The starting design was a 72-residue helical minibinder, set against a halobacterial output domain-containing protein from Natrialbaceae.

Target sequence: MSEITLPASAEPATEPVTIDIVTAVADTKGVDPTELPPLYYAIDPDAIDQLFQSQVQNESLRVQFTFAGCDVTISSDRQVTVTVTPSDADCESSLEA

Starting binder sequence: SNDELESLEKMIKAFRTQFRINSLYLRKKARKSKKEKMVEKALAKLQAMMEESPGDFEKIRKMFKEILKEIN

A model of the two together, with the target as the first chain:
């Protein structure tokens, strides 16, 4: 027995979908995820994790919500799509200056 | 009132959830930067601070930003 299997130090199997969400939104906004508001105010992160963690056999599963001024869509493949929400007050605030 | 208690519980849950998310992100980033040991030590200290003073949101958020800065 030369080298073996140690207790698995958790190689990342599948990360929670919430990490995919905050990473995608932060990239879209050009900031780090630690600068985003709490995800819980937009959607329950535990609930969405459970939804995508269960054995999903529904190809039409789709979750949509608004977070940090972006429209977020997660499809059944855990693909996260983020676009900037056009009606956000960000543009209006800039004009008001 | 019941509304005030519900608001406080929601805020605490939001903070705890965000702490978990930020910690996972920092660990992922540390693995790619080969700084896992430093980040693991810093996160353990943050966890202890959160358990002792769960209402100290700004201090915890600031320390997350500082850890991320050292990874980059």
């Amino acid at each position: 027995m030369s080298e073996i299997t140690l207790p698995a130090s958790a190689e990342p199997a599948t990360e929670p979908v919430t990490i995919d969400i905050v990473t995608a939104v932060a990239d879209t906004k050009g900031v780090d995820p630690t600068e985003l508001p709490p995800l819980y105010y937009a959607i329950d992160p535990d609930a969405i994790d459970q939804l995508f963690q269960s054995q999903v056999q529904n190809e039409s599963l789709r979750v949509q919500f608004t977070f940090a001024g972006c429209d977020v869509t997660i499809s059944s493949d855990r693909q996260v799509t983020v676009t900037v929400t056009p009606s956000d007050a960000d543009c209006e605030s800039s004009l008001e200056a | 009132s019941n509304d005030e208690l519900e608001s406080l519980e929601k805020m605490i849950k939001a903070f705890r959830t965000q702490f978990r998310i930020n910690s996972l992100y920092l660990r992922k980033k540390a693995r790619k930067s080969k700084k896992e040991k430093m980040v693991e030590k810093a996160l353990a200290k943050l966890q202890a601070m959160m358990e002792e003073s769960p209402g100290d949101f700004e201090k915890i958020r600031k320390m997350f930003k500082e850890i991320l800065k050292e990874i980059n």

Every structure here was predicted, and every binding outcome was inferred from those models rather than measured.

The binder lay with its first helix along the target. At one end, its K10, K13 and A14 met target Y40, with A14 also reaching Y41. In the middle, binder T17 touched target P45, R20 formed a salt bridge with target D46, and Q18 rested against target P38 while hydrogen bonding to the backbone of L39. Binder I21 sat among target T18, V22 and L39. Farther along, binder N22 met target T34, L24 met P16 and I19, and Y25 met P33. From the third helix, L68 touched target D32.

## Step 1: R61Q

R61Q ranked about the same as the starting design and was not kept. Arginine and glutamine alike only grazed target T34 from the third helix, and although binder K65 gained a contact with target E35, the charge at position 61 seemed to matter little.

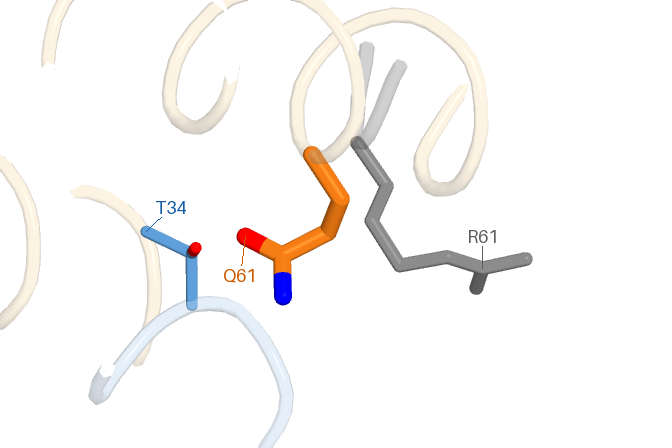
R61Q beside target T34, with the old side chain gray, the new one orange and the target blue. Only one of the repeated predictions is pictured each time, with dashes for its possible hydrogen bonds; only those that persist from model to model count as bonds in the text.

## Step 2: K13I and A14H

K13I with A14H ranked worse. Both original residues had touched target Y40, and the variant could not be placed reliably. Histidine may have crowded the tyrosines where alanine fitted, but its effect was not separated from the loss of the lysine.

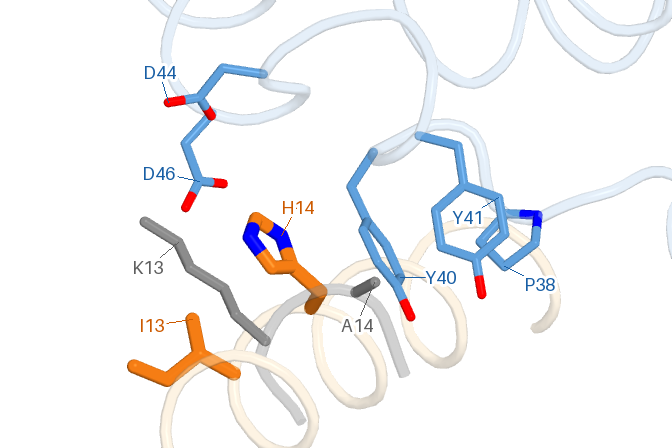
K13I and A14H with target P38, Y40, Y41, D44 and D46.

## Step 3: K28F and F64Y

The pair K28F and F64Y was inferior by the score. Binder K28 had only brushed target E15, as F64 had target T34, yet the predicted arrangement became uncertain. Such faint contacts did not explain the decline.

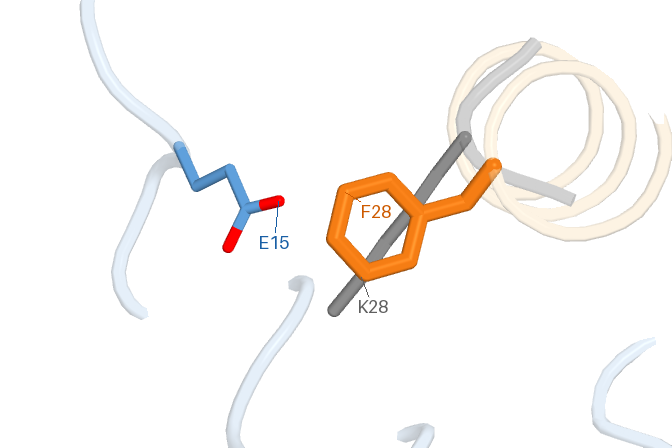
K28F near target E15.

## Step 4: A14S and Q18E

With A14S and Q18E, predicted affinity decreased, and no dependable pose emerged. Serine added a hydroxyl beside target Y40 and Y41, while glutamate lacked the amide that could donate a hydrogen bond to the backbone of target L39. Either change could have been responsible.

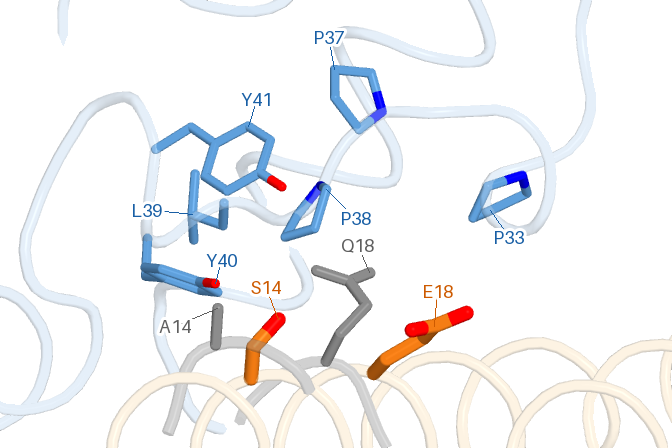
A14S and Q18E with target P38, L39, Y40 and Y41.

## Step 5: K28H

K28H alone ranked worse, leaving the binder's position unresolved. Both variants lacking this lysine had now fallen behind, so its positive charge may have offered a useful attraction to target E15 despite little direct contact.

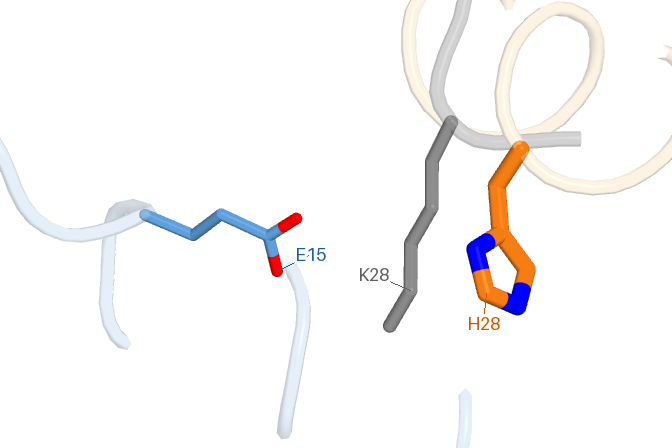
K28H near target E15.

## Step 6: T17S

T17S was superior by the score and became the best design so far. Threonine had lain against target P45, whereas serine, one methyl group smaller, met Y40. Binder K28 gained contact with target E15, while binder I21 lost target T18 and binder L24 lost target P16. The smaller side chain may have let the helix settle differently.

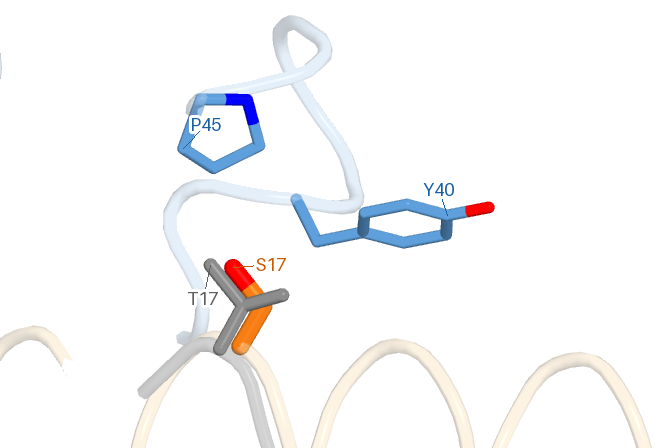
T17S with target Y40 and P45.

## Step 7: Q18R and R20K

Added to the T17S design, Q18R and R20K ranked far worse, with no trustworthy placement. Binder R20 had by then been only marginally in contact with target D46, whereas Q18 still held its hydrogen bond to target L39. A long, charged arginine at position 18 was therefore the likelier cause, though it was not tested alone.

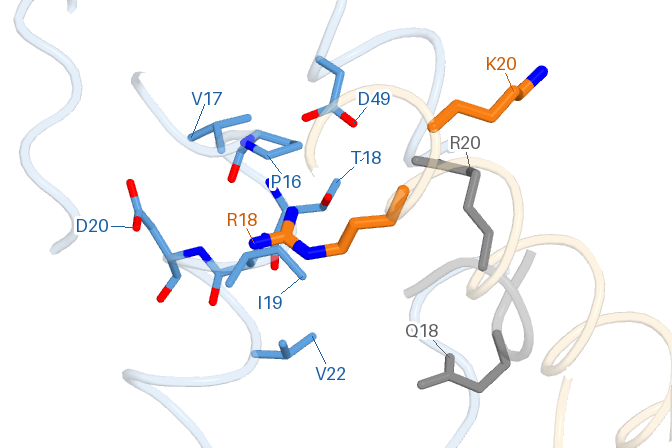
Q18R and R20K laid onto the earlier design's pose, with target residues including T18, I19, D20 and D49.

## Step 8: I21E and Y25A

I21E and Y25A decreased predicted affinity sharply, and the model no longer settled on a pose. Isoleucine had nestled against target V22, L39 and P45, a nonpolar patch where burying a charge would be costly. Alanine also removed the ring that had covered target P33, so either loss could have mattered.

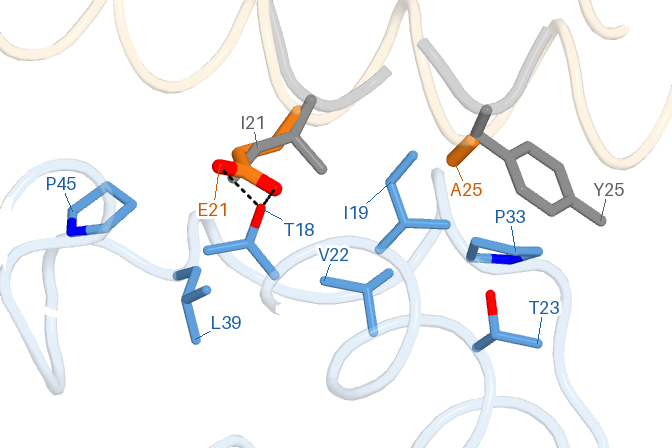
I21E and Y25A with target V22, P33, L39 and P45 among their neighbours.

## Step 9: Y25E

Y25E by itself was far inferior by the score. Tyrosine had leaned on target P33, and with glutamate the binder could not be confidently positioned. Aromatic rings pair well with proline, and a charged carboxylate was probably a poor substitute for that flat surface.

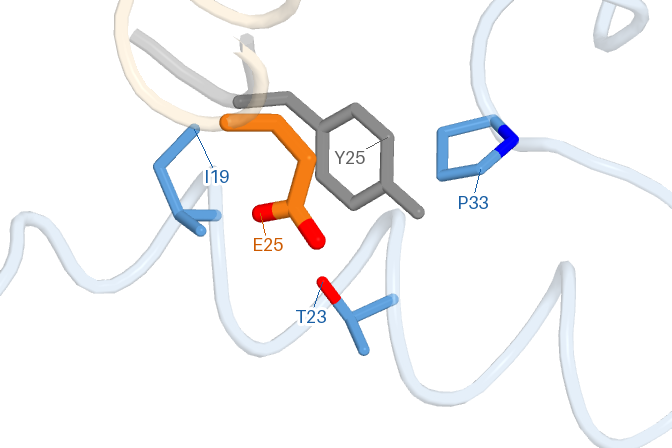
Y25E laid onto the earlier design's pose, with target I19, T23 and P33.

## Step 10: K10Y and R16F

K10Y with R16F left predicted affinity essentially unchanged, and the pair was not kept. Lysine had touched target Y41 in the best design so far, while tyrosine reached both Y40 and Y41, and binder I21 regained target T18. Position 16 made no lasting contact with either side chain. Extra contacts thus did not guarantee a better rank.

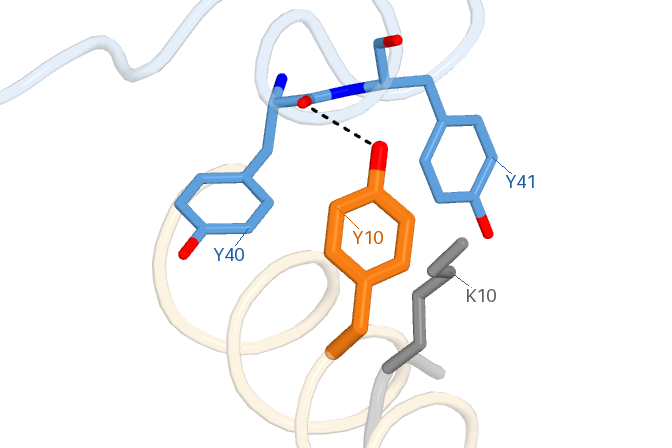
K10Y with target Y40 and Y41.

## Step 11: S17D and Q18L

S17D and Q18L ranked far worse and gave no reliable arrangement. Leucine could not reproduce glutamine's hydrogen bond to target L39. Aspartate, replacing the serine beside target Y40, also brought negative charge toward an acidic target. Their shares of the loss remained unknown.

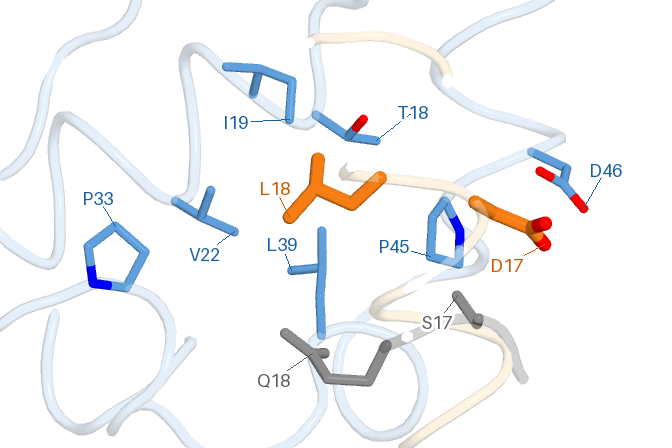
S17D and Q18L laid onto the earlier design's pose, with target residues including L39, P45 and D46.

## Step 12: M11L and Q18V

M11L with Q18V brought a large decrease in predicted affinity, and the pose became doubtful. Methionine had only skimmed target Y41, whereas valine gave up the hydrogen bond to target L39 and is less comfortable in a helix. Every replacement of binder Q18 had ranked worse, although always alongside another change.

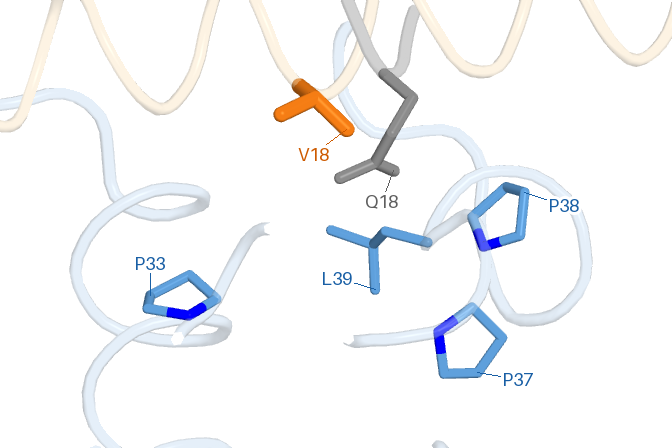
Q18V laid onto the earlier design's pose, with target P33, P37, P38 and L39.

## Step 13: K10Y and N22L

With K10Y and N22L, predicted affinity increased, and both joined T17S in the best design so far. Binder Y10 again spanned target Y40 and Y41. Where asparagine had touched only target T34, leucine also reached P33, and binder F15 gained contact with target P38.

Because K10Y had brought no gain when paired with R16F, the nonpolar leucine against proline was the more plausible source of improvement. N22L was not tested alone, however, and the two changes may have worked together.

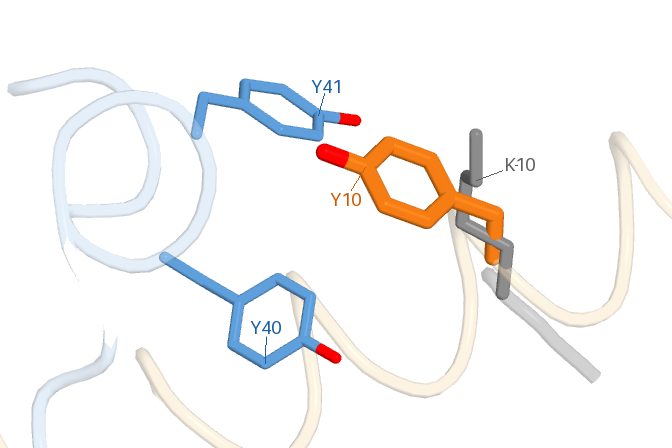
K10Y beside target Y40 and Y41.

## Step 14: A14W and Y25M

A14W and Y25M were far inferior by the score to the best design so far, and no clear pose remained. Alanine had been tucked against target P38, Y40 and Y41, probably leaving too little room for tryptophan. Methionine meanwhile removed the aromatic face next to target P33.

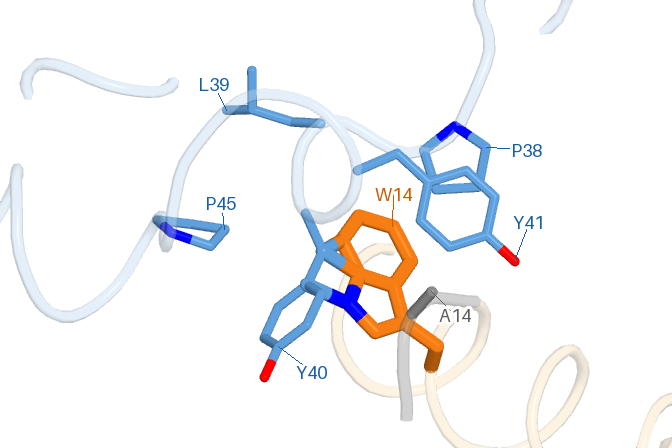
A14W with target P38, L39, Y40, Y41 and P45.

## Step 15: A14F

A14F alone ranked far worse. Of alanine's three target partners, phenylalanine kept only Y40, and the binder shifted. Its Y10 lost both target tyrosines, and its K13 left Y40 for a salt bridge with target D44. New contacts from binder S17 to target P45 and from binder L24 to target P16 did not compensate. The bulky ring appeared to have pushed the helix out of its seat.

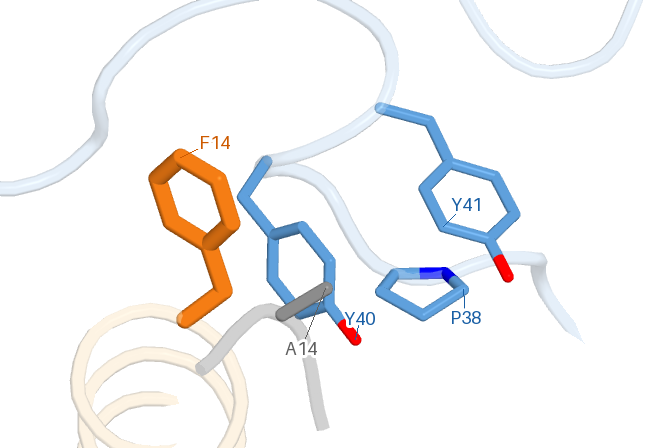
A14F with target P38, Y40 and Y41.

## Step 16: Y10E and Y25H

Y10E together with Y25H decreased predicted affinity. Glutamate hydrogen bonded to target Y40 but gave up the packing against both tyrosines. Histidine still met target P33, while binder I21 lost target P45. Polar replacements seemed to serve less well than the tyrosines, though neither was isolated.

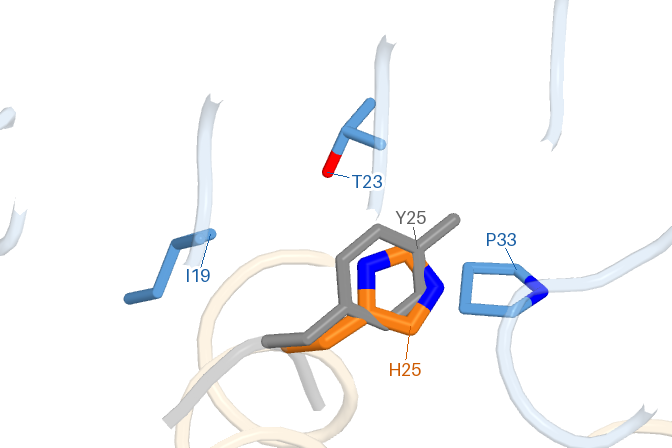
Y25H with target I19, T23 and P33.

## Step 17: R20D

R20D was about level by the score and was not kept. The salt bridge to target D46 disappeared, and aspartate found no stable partner. Since even reversing the charge was tolerated, that bridge probably contributed little.

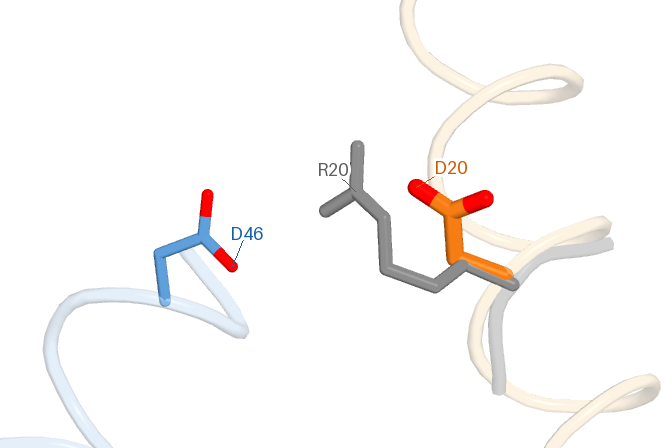
R20D near target D46.

## Step 18: S33K and E66S

S33K with E66S ranked better, and both were carried forward. Neither position, in the first and third helices respectively, touched the target consistently before or after, so contacts did not explain the gain. Both changes shifted the binder's net charge in the positive direction, which might have suited the acidic target.

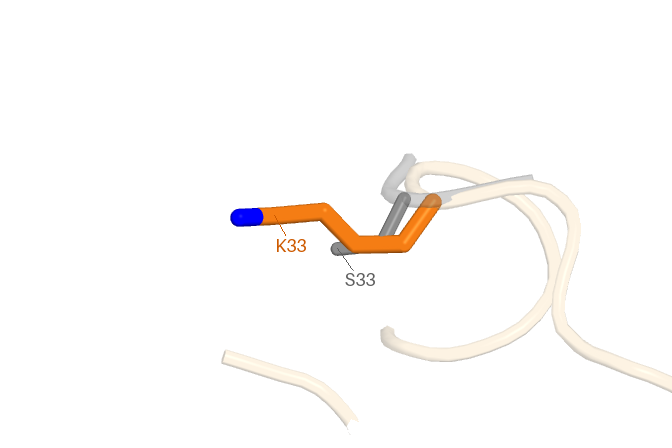
S33K, with no target residue close enough to be drawn.

## Step 19: E6A and A48V

E6A and A48V ranked about the same and were set aside. Position 6, in a loop, and position 48, in the second helix, stayed out of regular contact with the target. The bridge from binder R20 to target D46 was lost, again without evident cost. Removing another negative charge brought no gain here, a reason for caution about net charge as an explanation.

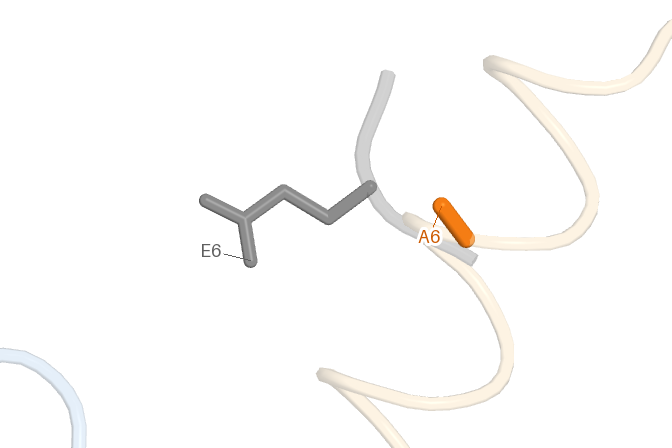
E6A, with the old binder laid onto the new pose and no target residue close enough to be drawn.

## The final design and the target's preferences

The best design overall came from step 18 and carried K10Y, T17S, N22L, S33K and E66S. It ranked far better than the start, and its interface was predicted with confidence.

Final binder sequence: SNDELESLEYMIKAFRSQFRILSLYLRKKARKKKKEKMVEKALAKLQAMMEESPGDFEKIRKMFKSILKEIN

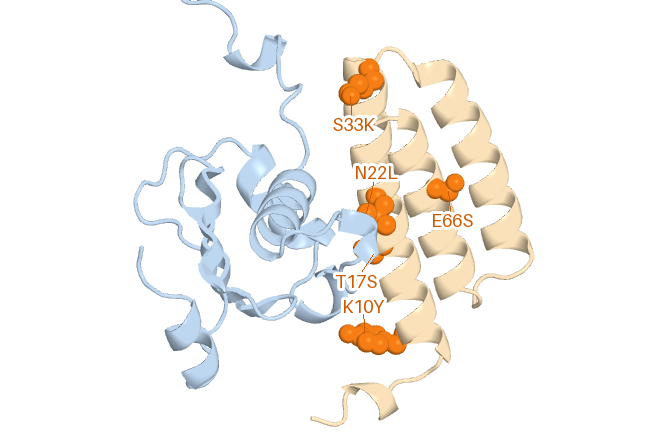
The final complex, with the target pale blue, the binder pale orange and side chains that differ from the start as orange spheres.

The predictions favored a first helix presenting a mostly nonpolar face. Binder Y10 covered target Y40 and Y41, F15 met P38, and I21 lay against T18, V22, L39 and P45. Binder L24 met target I19, while L22 and the aromatic Y25 shared target P33. Between these larger side chains, the models preferred a small alanine at binder position 14, serine at 17, and apparently glutamine at 18 for its hydrogen bond to the backbone of target L39.

At the edge, the third helix placed R61 against target T34, L68 against D32, and K65 in salt bridges with D32 and E35. Binder K28 seemed worth keeping, whereas R20 and R61 tolerated the replacements tried. The predictions argued most clearly against bulk at binder position 14 and negative charge at 25 and, on the evidence of paired changes, against charging position 21 or giving up the glutamine at 18.